A nanobody against the addiction module toxin RelE

The starting design is a nanobody (VHH) set against a largely helical surface of the addiction module toxin RelE from Alphaproteobacteria. All structures here are predictions, and every effect on binding is computed from them rather than measured.

Target sequence: MAYKIIMSTPLHAVAETPQYLKDCAAAGLTEDERKAIVDSVAGDPRQGVEIRGSGGVRKIRVAGRGKGKSGGYRVMLAYITPHAPVYLLALLSKGDRANFTAAEITGFKALTTAIGQYWRKGQE

Starting nanobody: DVQLVESGGGLVQPGGSLRLSCAASESIRGILVLAWYRQGPGEQRELVAVITSGGTADYADSVKGRFTISRDNAKNMVYLLMSNLRPEDTAVYYCNRFLAKPWGQGTQVTVSS

Computed backbone of the complex, before any changes:
């Protein structure tokens, strides 16, 4: 009798921010749905589209319950360096704004800069 | 959760100055980015200034050179110093953690002669 041990690919660390968790609760995501998002991001943190000028903020689409991907949610994440976890920043519904103003992109750049500085200090 | 309460708004003439305050219910030391937003009549809420935990600030183009954001971690305060105010600066101003919801009541700034 034989069985096989399947070695999984290493996963990237993922950090769920307080704001992201509040967004998930407000949208009614189950813990299983949250885990699926974390697993997807951990396996491929560079998926989706980077917001130009943001310093590493990416937007990915996830299916909503009963709506499919076109009617689902968008997850905002920050992938900045291999040394830092991928930060889940926000969950946006279809009714929320899809585009960001220049000022909002400045805010994203400030955020990704702060994350990068924090993790650079930890390397010293 | 951290509660952030805005104050210091009022009526001011064009070219005038005003300092807005934002009082936090808990320590702000661990908050990576704090922000001021504004929403004018019939407009969408827009970001006007951000400040990082390290003290680096940045601004929307419409307010650069006129507004200064600061944070006082010891007093759990965030400030927005507004100078050379214009009628288009008329809005309700909100303080929050960047990307956070919900917003507080805000503080009204009205720039009119």
């Amino acid at each position: 009798m034989a069985y096989k041990i399947i070695m999984s690919t290493p996963l990237h660390a993922v950090a769920e921010t307080p704001q992201y968790l509040k967004d998930c609760a407000a949208a009614g995501l189950t813990e299983d749905e949250r885990k699926a998002i974390v697993d997807s991001v951990a396996g491929d943190p560079r998926q989706g589209v980077e917001i130009r000028g943001s310093g590493g903020v990416r937007k990915i689409r996830v299916a909503g319950r009963g709506k499919g991907k076109s009617g689902g949610y968008r997850v905002m994440l920050a992938y900045i360096t291999p040394h830092a976890p991928v930060y889940l920043l926000a969950l946006l519904s279809k009714g929320d704004r899809a585009n960001f103003t220049a000022a909002e992109i400045t805010g994203f750049k400030a955020l990704t800069t702060a994350i990068g500085q924090y993790w650079r200090k930890g390397q010293e | 959760d951290v509660q952030l309460v805005e104050s210091g708004g009022g009526l001011v003439q064009p070219g005038g100055s005003l300092r807005l305050s934002c009082a936090a219910s808990e320590s702000i030391r661990g908050i990576l980015v704090l922000a001021w937003y504004r929403q004018g009549p019939g407009e969408q809420r827009e970001l006007v200034a951000v400040i990082t935990s390290g003290g680096t600030a940045d601004y929307a183009d419409s307010v650069k050179g006129r507004f200064t954001i600061s944070r006082d971690n010891a007093k759990n305060m965030v400030y927005l110093l507004m100078s050379n105010l214009r009628p288009e600066d008329t809005a309700v101003y909100y303080c929050n953690r960047f990307l956070a919801k919900p917003w507080g009541q805000g503080t009204q700034v009205t720039v009119s002669s």

Residues are numbered sequentially along each chain, not by an antibody scheme. In the nanobody's CDR3 loop, Phe98 lies over target Gly107, Phe108 and Leu111, while Leu99 meets target Leu89 and Phe108. From CDR1, Leu32 and Val33 close in on target Leu111. Framework Leu47 and the CDR2 residues Val50, Thr52 and Asp58 line the target's helical stretch from Ala103 to Ala114. At a second, polar patch, nanobody Asp1 forms a salt bridge with target Lys22, nanobody Arg97 brings a like charge near that lysine, and nanobody Lys101 makes a backbone hydrogen bond to target Gln19.

Each round changes the incumbent, meaning the best nanobody so far, and is judged against it.

1. Val50 to Leu is paired with Phe98 to Glu, and computed binding goes down. The valine had rested on target Gly107 and Ala110, and the phenylalanine on Gly107, Phe108 and Leu111, but the variant cannot be placed reliably. A carboxylate on that nonpolar surface is a likely cost, although the two changes are not separated.

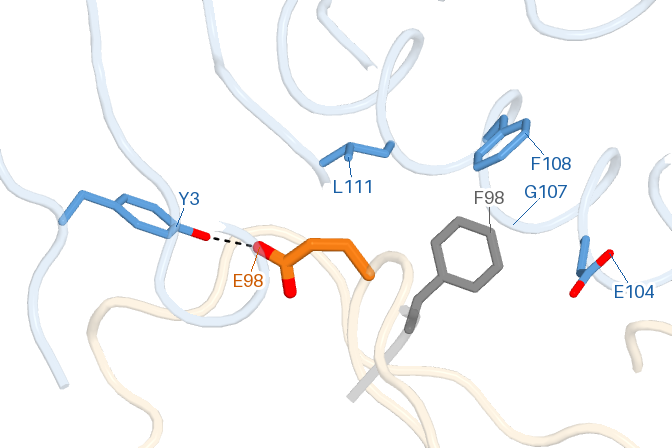
Phe98 to Glu near target Gly107, Phe108 and Leu111, with the old side chain gray, the new one orange and target residues blue. Throughout, dashed lines are the polar contacts of just the one model drawn; only those that persist from model to model count as bonds in the text.

2. With Thr52 to Tyr, the modelled interface deteriorates sharply. Threonine sat against target Ala110 and Ala114, and with tyrosine no dependable pose emerges. Small alanines let a helix approach closely, which probably leaves too little room for an aromatic ring.

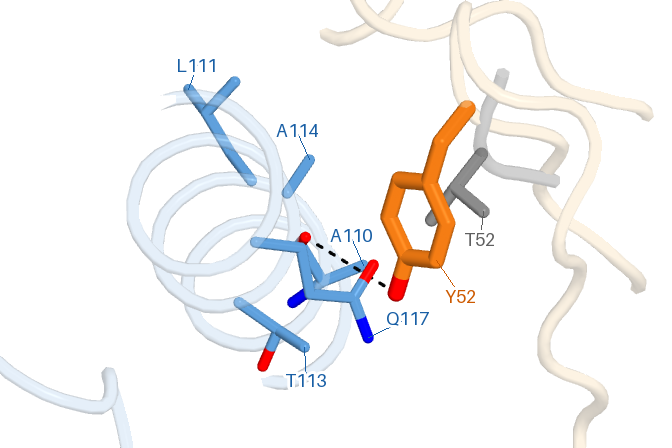
Thr52 to Tyr beside target Ala110, Thr113 and Ala114.

3. Lys101 to Gln raises computed binding and gives a new incumbent. The backbone hydrogen bond to target Gln19 survives, while contact with target Ala114 passes from nanobody Thr52 to Leu32. These contacts do not explain the gain. One possibility is that shedding a positive charge helps near a patch that already holds target Lys22 and nanobody Arg97.

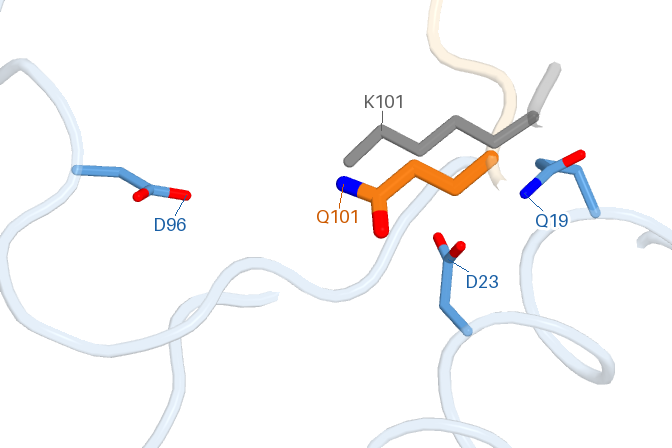
Lys101 to Gln with target Gln19, Asp23 and Asp96.

4. After Val33 to Ala, computed binding goes down. Valine reached target Leu111, whereas alanine keeps no consistent contact. The missing methyl groups appear to supply useful hydrophobic packing against the leucine.

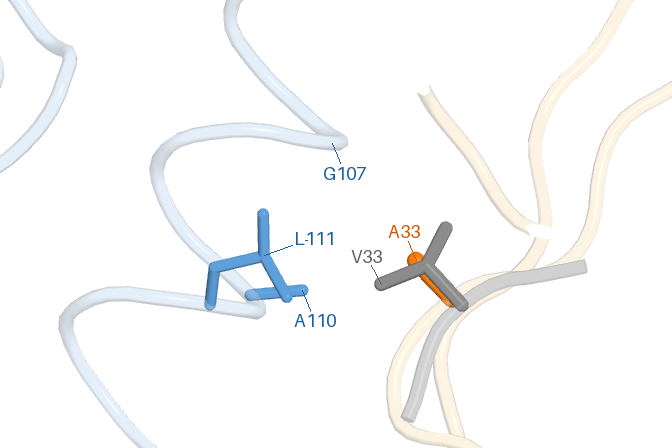
Val33 to Ala opposite target Gly107, Ala110 and Leu111.

5. The change is Asp58 to Ile, and the modelled interface deteriorates. In the incumbent, aspartate both touches target Thr106 and hydrogen-bonds to it. Isoleucine lies against Thr106 and Ala110, but its side chain cannot make that bond. The pose shifts, bringing nanobody Leu32 onto target Tyr118 and taking nanobody Leu47 off target Glu104. The new nonpolar contacts seem a poor trade for a directional bond.

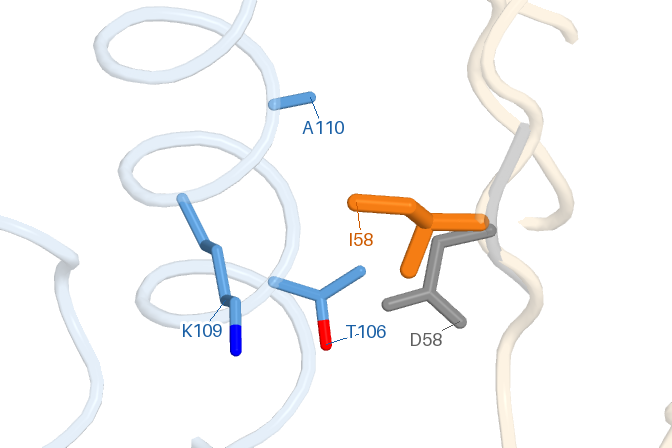
Asp58 to Ile near target Thr106, Lys109 and Ala110, with the old nanobody overlaid on the new pose.

6. Leu32 to Asn and Gly54 to Asn are made together, and the modelled interface improves, so both are carried forward. Asn32 only grazes target Leu111 and Ala114, where leucine had packed, and position 54 has no lasting target contact before or after. Elsewhere, nanobody Gln101 gains a hydrogen bond to target Asp23. The benefit may therefore be indirect, and it cannot be assigned to either change.

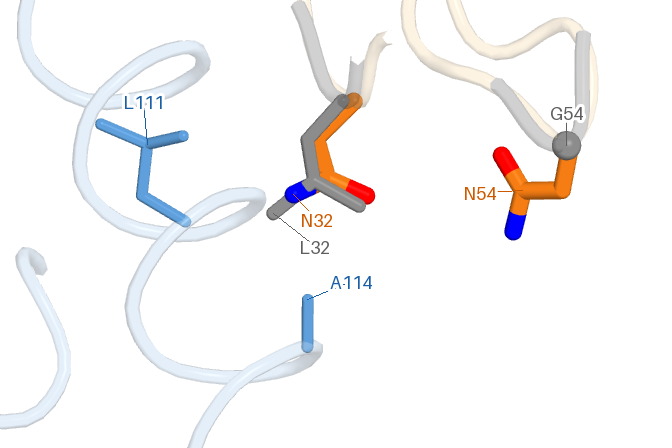
Leu32 to Asn and Gly54 to Asn, with target Leu111 and Ala114.

7. Asp58 to Lys sends computed binding far down. Aspartate lay against target Ala103 and Thr106 and hydrogen-bonded to the latter, while the lysine variant has no convincing placement. Taken with the isoleucine result, this suggests that the site prefers a short hydrogen-bond acceptor. The reversed charge may add to the loss.

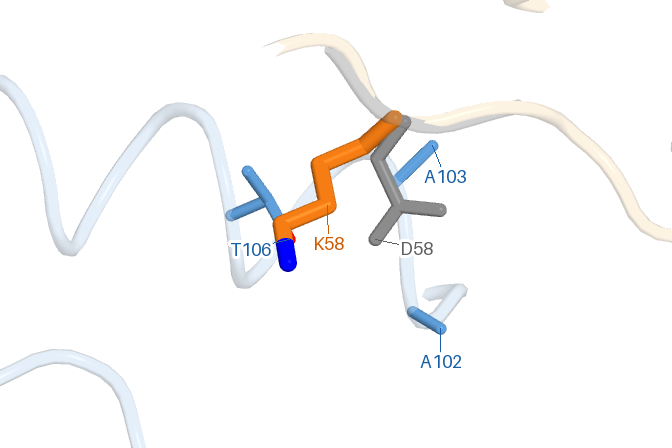
Asp58 to Lys near target Ala102, Ala103 and Thr106, with the variant overlaid on the earlier pose.

8. Thr52 to Ala, combined with Tyr59 to Ala, lowers computed binding. Position 52 now only brushes target Ala110, and position 59 stays at the fringe of target Ala103. The bond from nanobody Gln101 to target Asp23 also disappears. Thinner packing at 52 is a plausible cause, but losing the tyrosine ring could matter too.

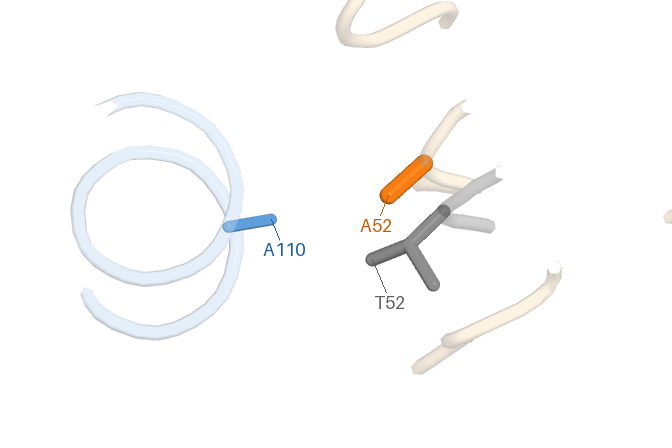
Thr52 to Ala beside target Ala110.

9. With Ala100 to Leu, the modelled interface deteriorates badly. Alanine made only glancing contact with target Gln19, and the leucine variant finds no trustworthy pose. Light contact need not mean spare room: a larger side chain may crowd the target or disturb the CDR3 loop.

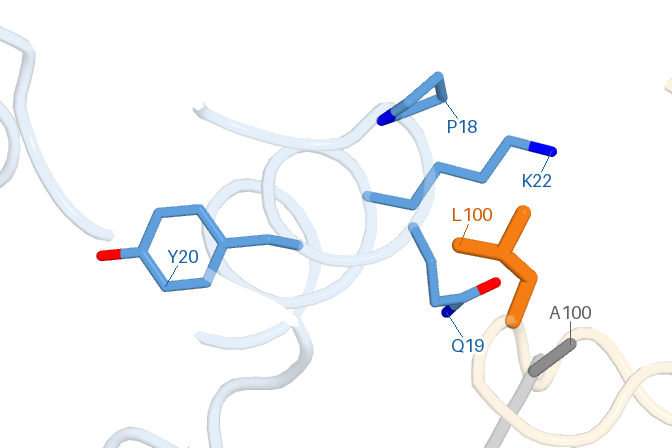
Ala100 to Leu near target Pro18, Gln19 and Lys22, with the variant set on the earlier pose.

10. Asn32 to Trp brings a large drop in computed binding. Where asparagine skimmed target Leu111 and Ala114, tryptophan presses on Thr17, Tyr87, Leu111 and Ile115. The pose shifts, however, so that nanobody Val33 leaves target Gly107 and nanobody Asp58 loses its contact with target Ala103 and its bond to Thr106. The bulky ring apparently wins local contacts at the expense of the wider fit.

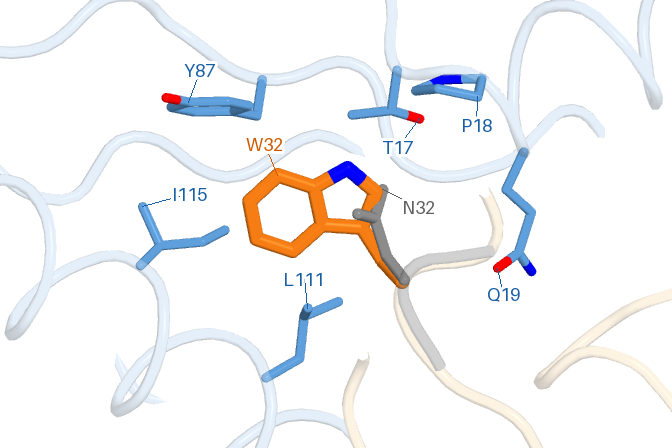
Asn32 to Trp among target Thr17, Tyr87, Leu111 and Ile115, with the old nanobody overlaid on the new pose.

11. This round joins Arg97 to Met with Phe98 to Tyr, and the modelled interface deteriorates greatly. Methionine removes the like charge near target Lys22 but finds no stable contact of its own. Tyrosine keeps the ring's contacts with target Glu104, Gly107, Phe108 and Leu111, and adds a hydrogen bond to the Glu104 backbone. Both effects look helpful on paper, so the contacts do not account for the loss or show which change causes it.

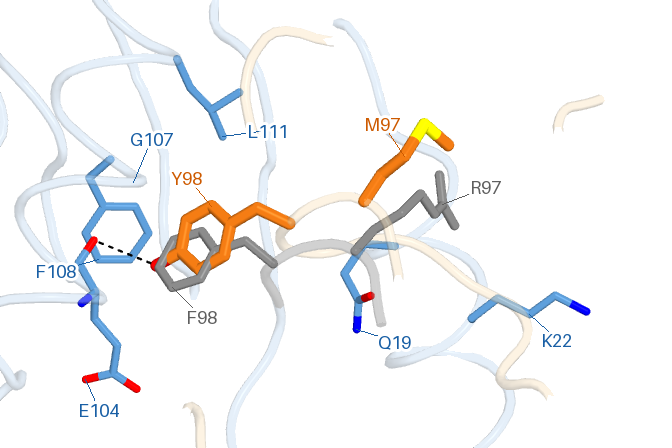
Arg97 to Met and Phe98 to Tyr, with target Gln19, Lys22, Glu104 and Phe108.

12. On changing Val50 to Ala, computed binding falls steeply. The incumbent's valine rests on target Thr106, and without it the complex is no longer predicted with confidence. Its branched side chain probably fills space against the helix that a lone methyl group cannot.

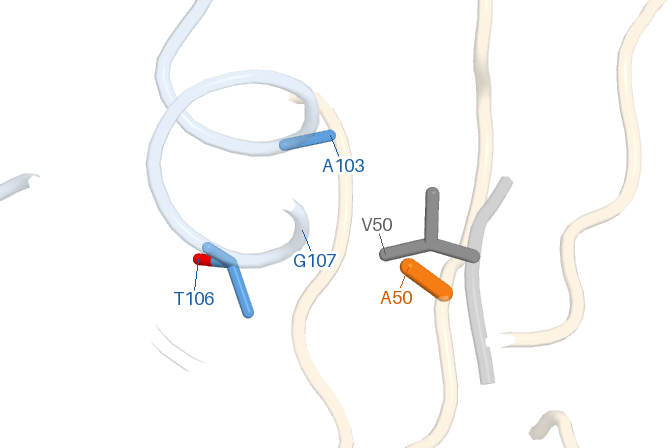
Val50 to Ala facing target Ala103, Thr106 and Gly107.

13. Phe98 to Tyr is made alone, and computed binding goes far down. The hydroxyl again bonds to the backbone of target Glu104, but the ring loses target Leu111, and nanobody Gln101 loses its bond to target Asp23. Tyrosine is thus enough for a large predicted loss without any change at 97. The likely reason is that fitting and desolvating a hydroxyl in this snug site costs more than its bond returns.

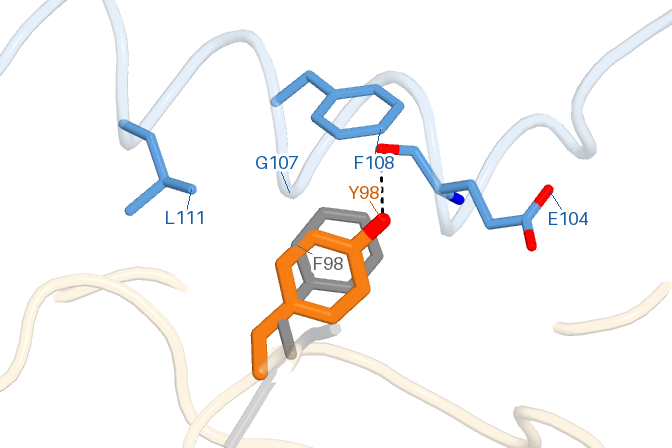
Phe98 to Tyr against target Glu104, Gly107, Phe108 and Leu111.

14. Val33 to Gln comes with Leu99 to Phe, and the modelled interface deteriorates severely. Valine had covered target Gly107 and Leu111, and leucine had met target Phe108, but the variant's position is uncertain. Either a polar amide on nonpolar surface or an oversized ring could be responsible.

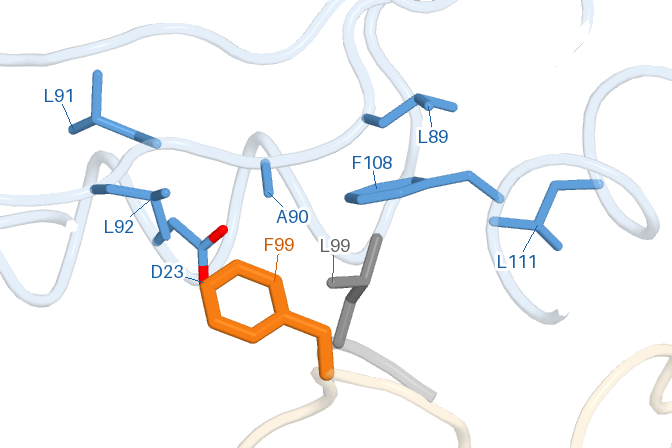
Leu99 to Phe near target Leu89, Phe108 and Leu111, with the variant overlaid on the earlier pose.

15. Phe98 to Asn cuts computed binding heavily. The ring had spanned target Glu104, Gly107, Phe108 and Leu111, and no reliable pose remains without it. Glycine leaves a shallow hollow on a helix that a flat ring can cover, and a small polar amide is presumably a poor substitute.

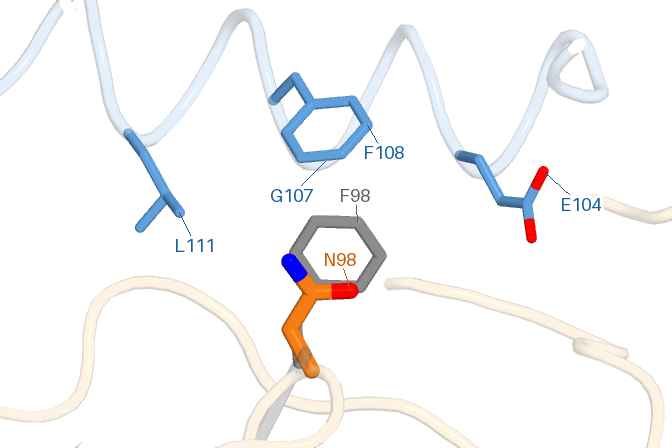
Phe98 to Asn near target Gly107, Phe108 and Leu111, with the variant placed on the earlier pose.

16. With Asn32 to Ile, computed binding goes up, and the variant becomes the incumbent. Faint contact with target Leu111 and Ala114 turns into firm packing on both, and on Ala110 as well. Isoleucine seems to match this nonpolar surface without displacing the nanobody as tryptophan did.

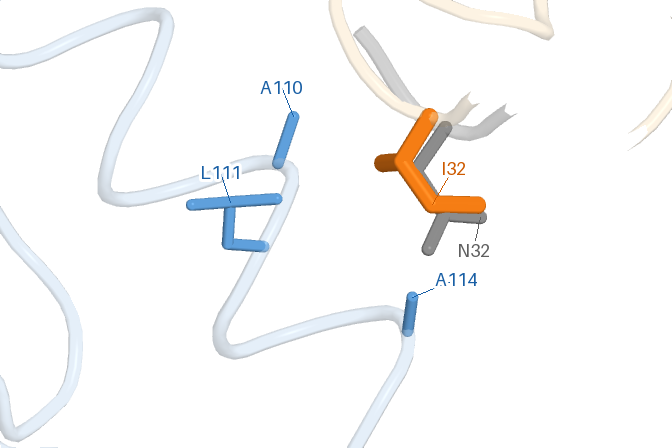
Asn32 to Ile beside target Ala110, Leu111 and Ala114.

17. Tyr59 to Phe leaves computed binding essentially unchanged, and the incumbent keeps its tyrosine. Either ring makes only marginal contact with target Ala103, so the hydroxyl appears to contribute little.

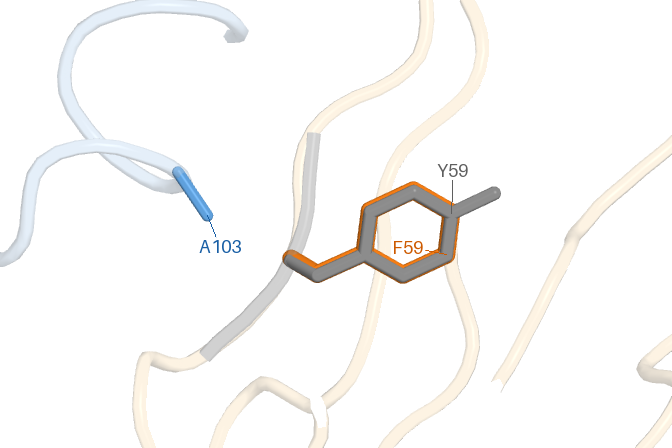
Tyr59 to Phe near target Ala103.

18. Phe98 to Tyr returns, now alongside Ile32, and the modelled interface deteriorates sharply. As in round 13, a bond to the backbone of target Glu104 appears and contact with target Leu111 is lost. Better packing at 32 does not seem to make the hydroxyl easier to accommodate.

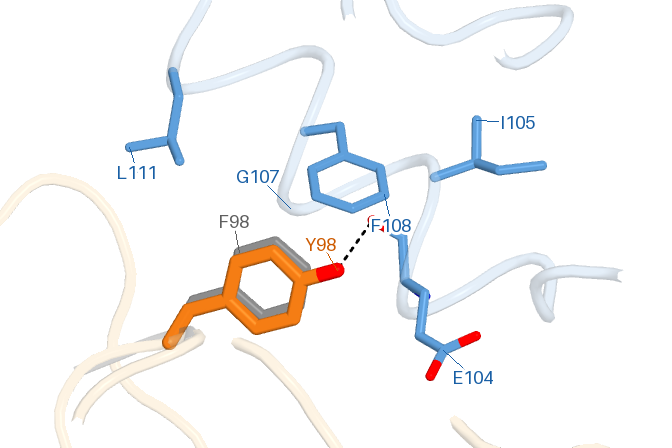
Phe98 to Tyr with target Glu104, Ile105, Phe108 and Leu111.

19. Thr52 to His and Phe98 to Lys together drive computed binding far down. Threonine had touched target Ala110 and phenylalanine the patch around target Gly107, whereas the variant cannot be positioned with any certainty. A ring at 52 and a charge at 98 both echo earlier losses, though their shares here are unknown.

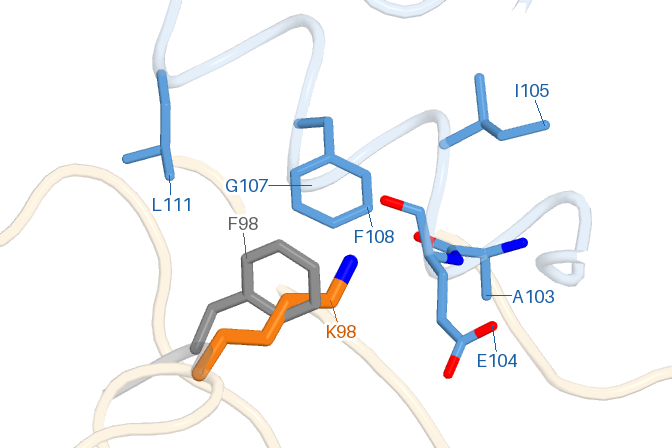
Phe98 to Lys near target Glu104, Gly107, Phe108 and Leu111, with the variant overlaid on the earlier pose.

The best design overall is the one from round 16, which differs from the start by Leu32 to Ile, Gly54 to Asn and Lys101 to Gln. Its computed binding is far above that of the starting design, and its interface is predicted with moderate confidence.

Final nanobody: DVQLVESGGGLVQPGGSLRLSCAASESIRGIIVLAWYRQGPGEQRELVAVITSNGTADYADSVKGRFTISRDNAKNMVYLLMSNLRPEDTAVYYCNRFLAQPWGQGTQVTVSS

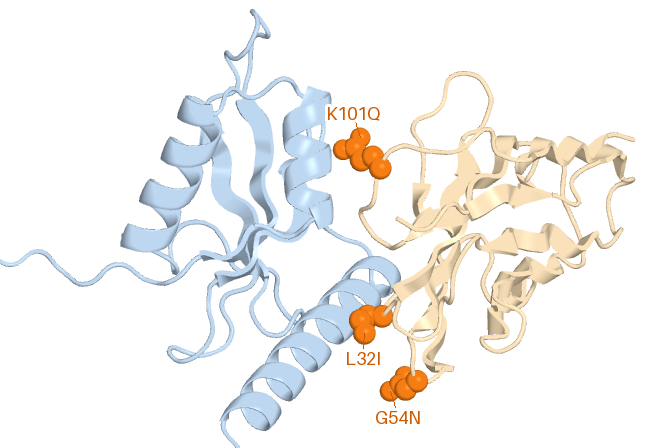
The final complex, with the target pale blue, the nanobody pale orange and the changed side chains Ile32, Asn54 and Gln101 as orange spheres.

Against this target, the predictions favor close, mostly nonpolar packing along RelE from Ala103 to Ala114. At its center they call for phenylalanine at nanobody position 98, over target Gly107, Phe108 and Leu111, with Leu99 beside it. Around that ring they favor medium, branched side chains on the nanobody: isoleucine at 32, valine at 33 and 50, and threonine at 52.

Among the polar contacts, the predictions favor nanobody Asp58 as the partner of target Thr106, and glutamine over lysine at 101, near target Gln19. The salt bridge from nanobody Asp1 to target Lys22 persists but is untested, and the contribution of nanobody Asn54 is never isolated. Position 59 accepts tyrosine or phenylalanine.

The predictions disfavor polar replacements at nanobody position 98, even tyrosine, along with large rings at 32 or 52, leucine at 100, trimming 33 or 50 to alanine, and isoleucine or lysine at 58. An added contact or hydrogen bond is not expected to help if it disturbs the fit along the helix.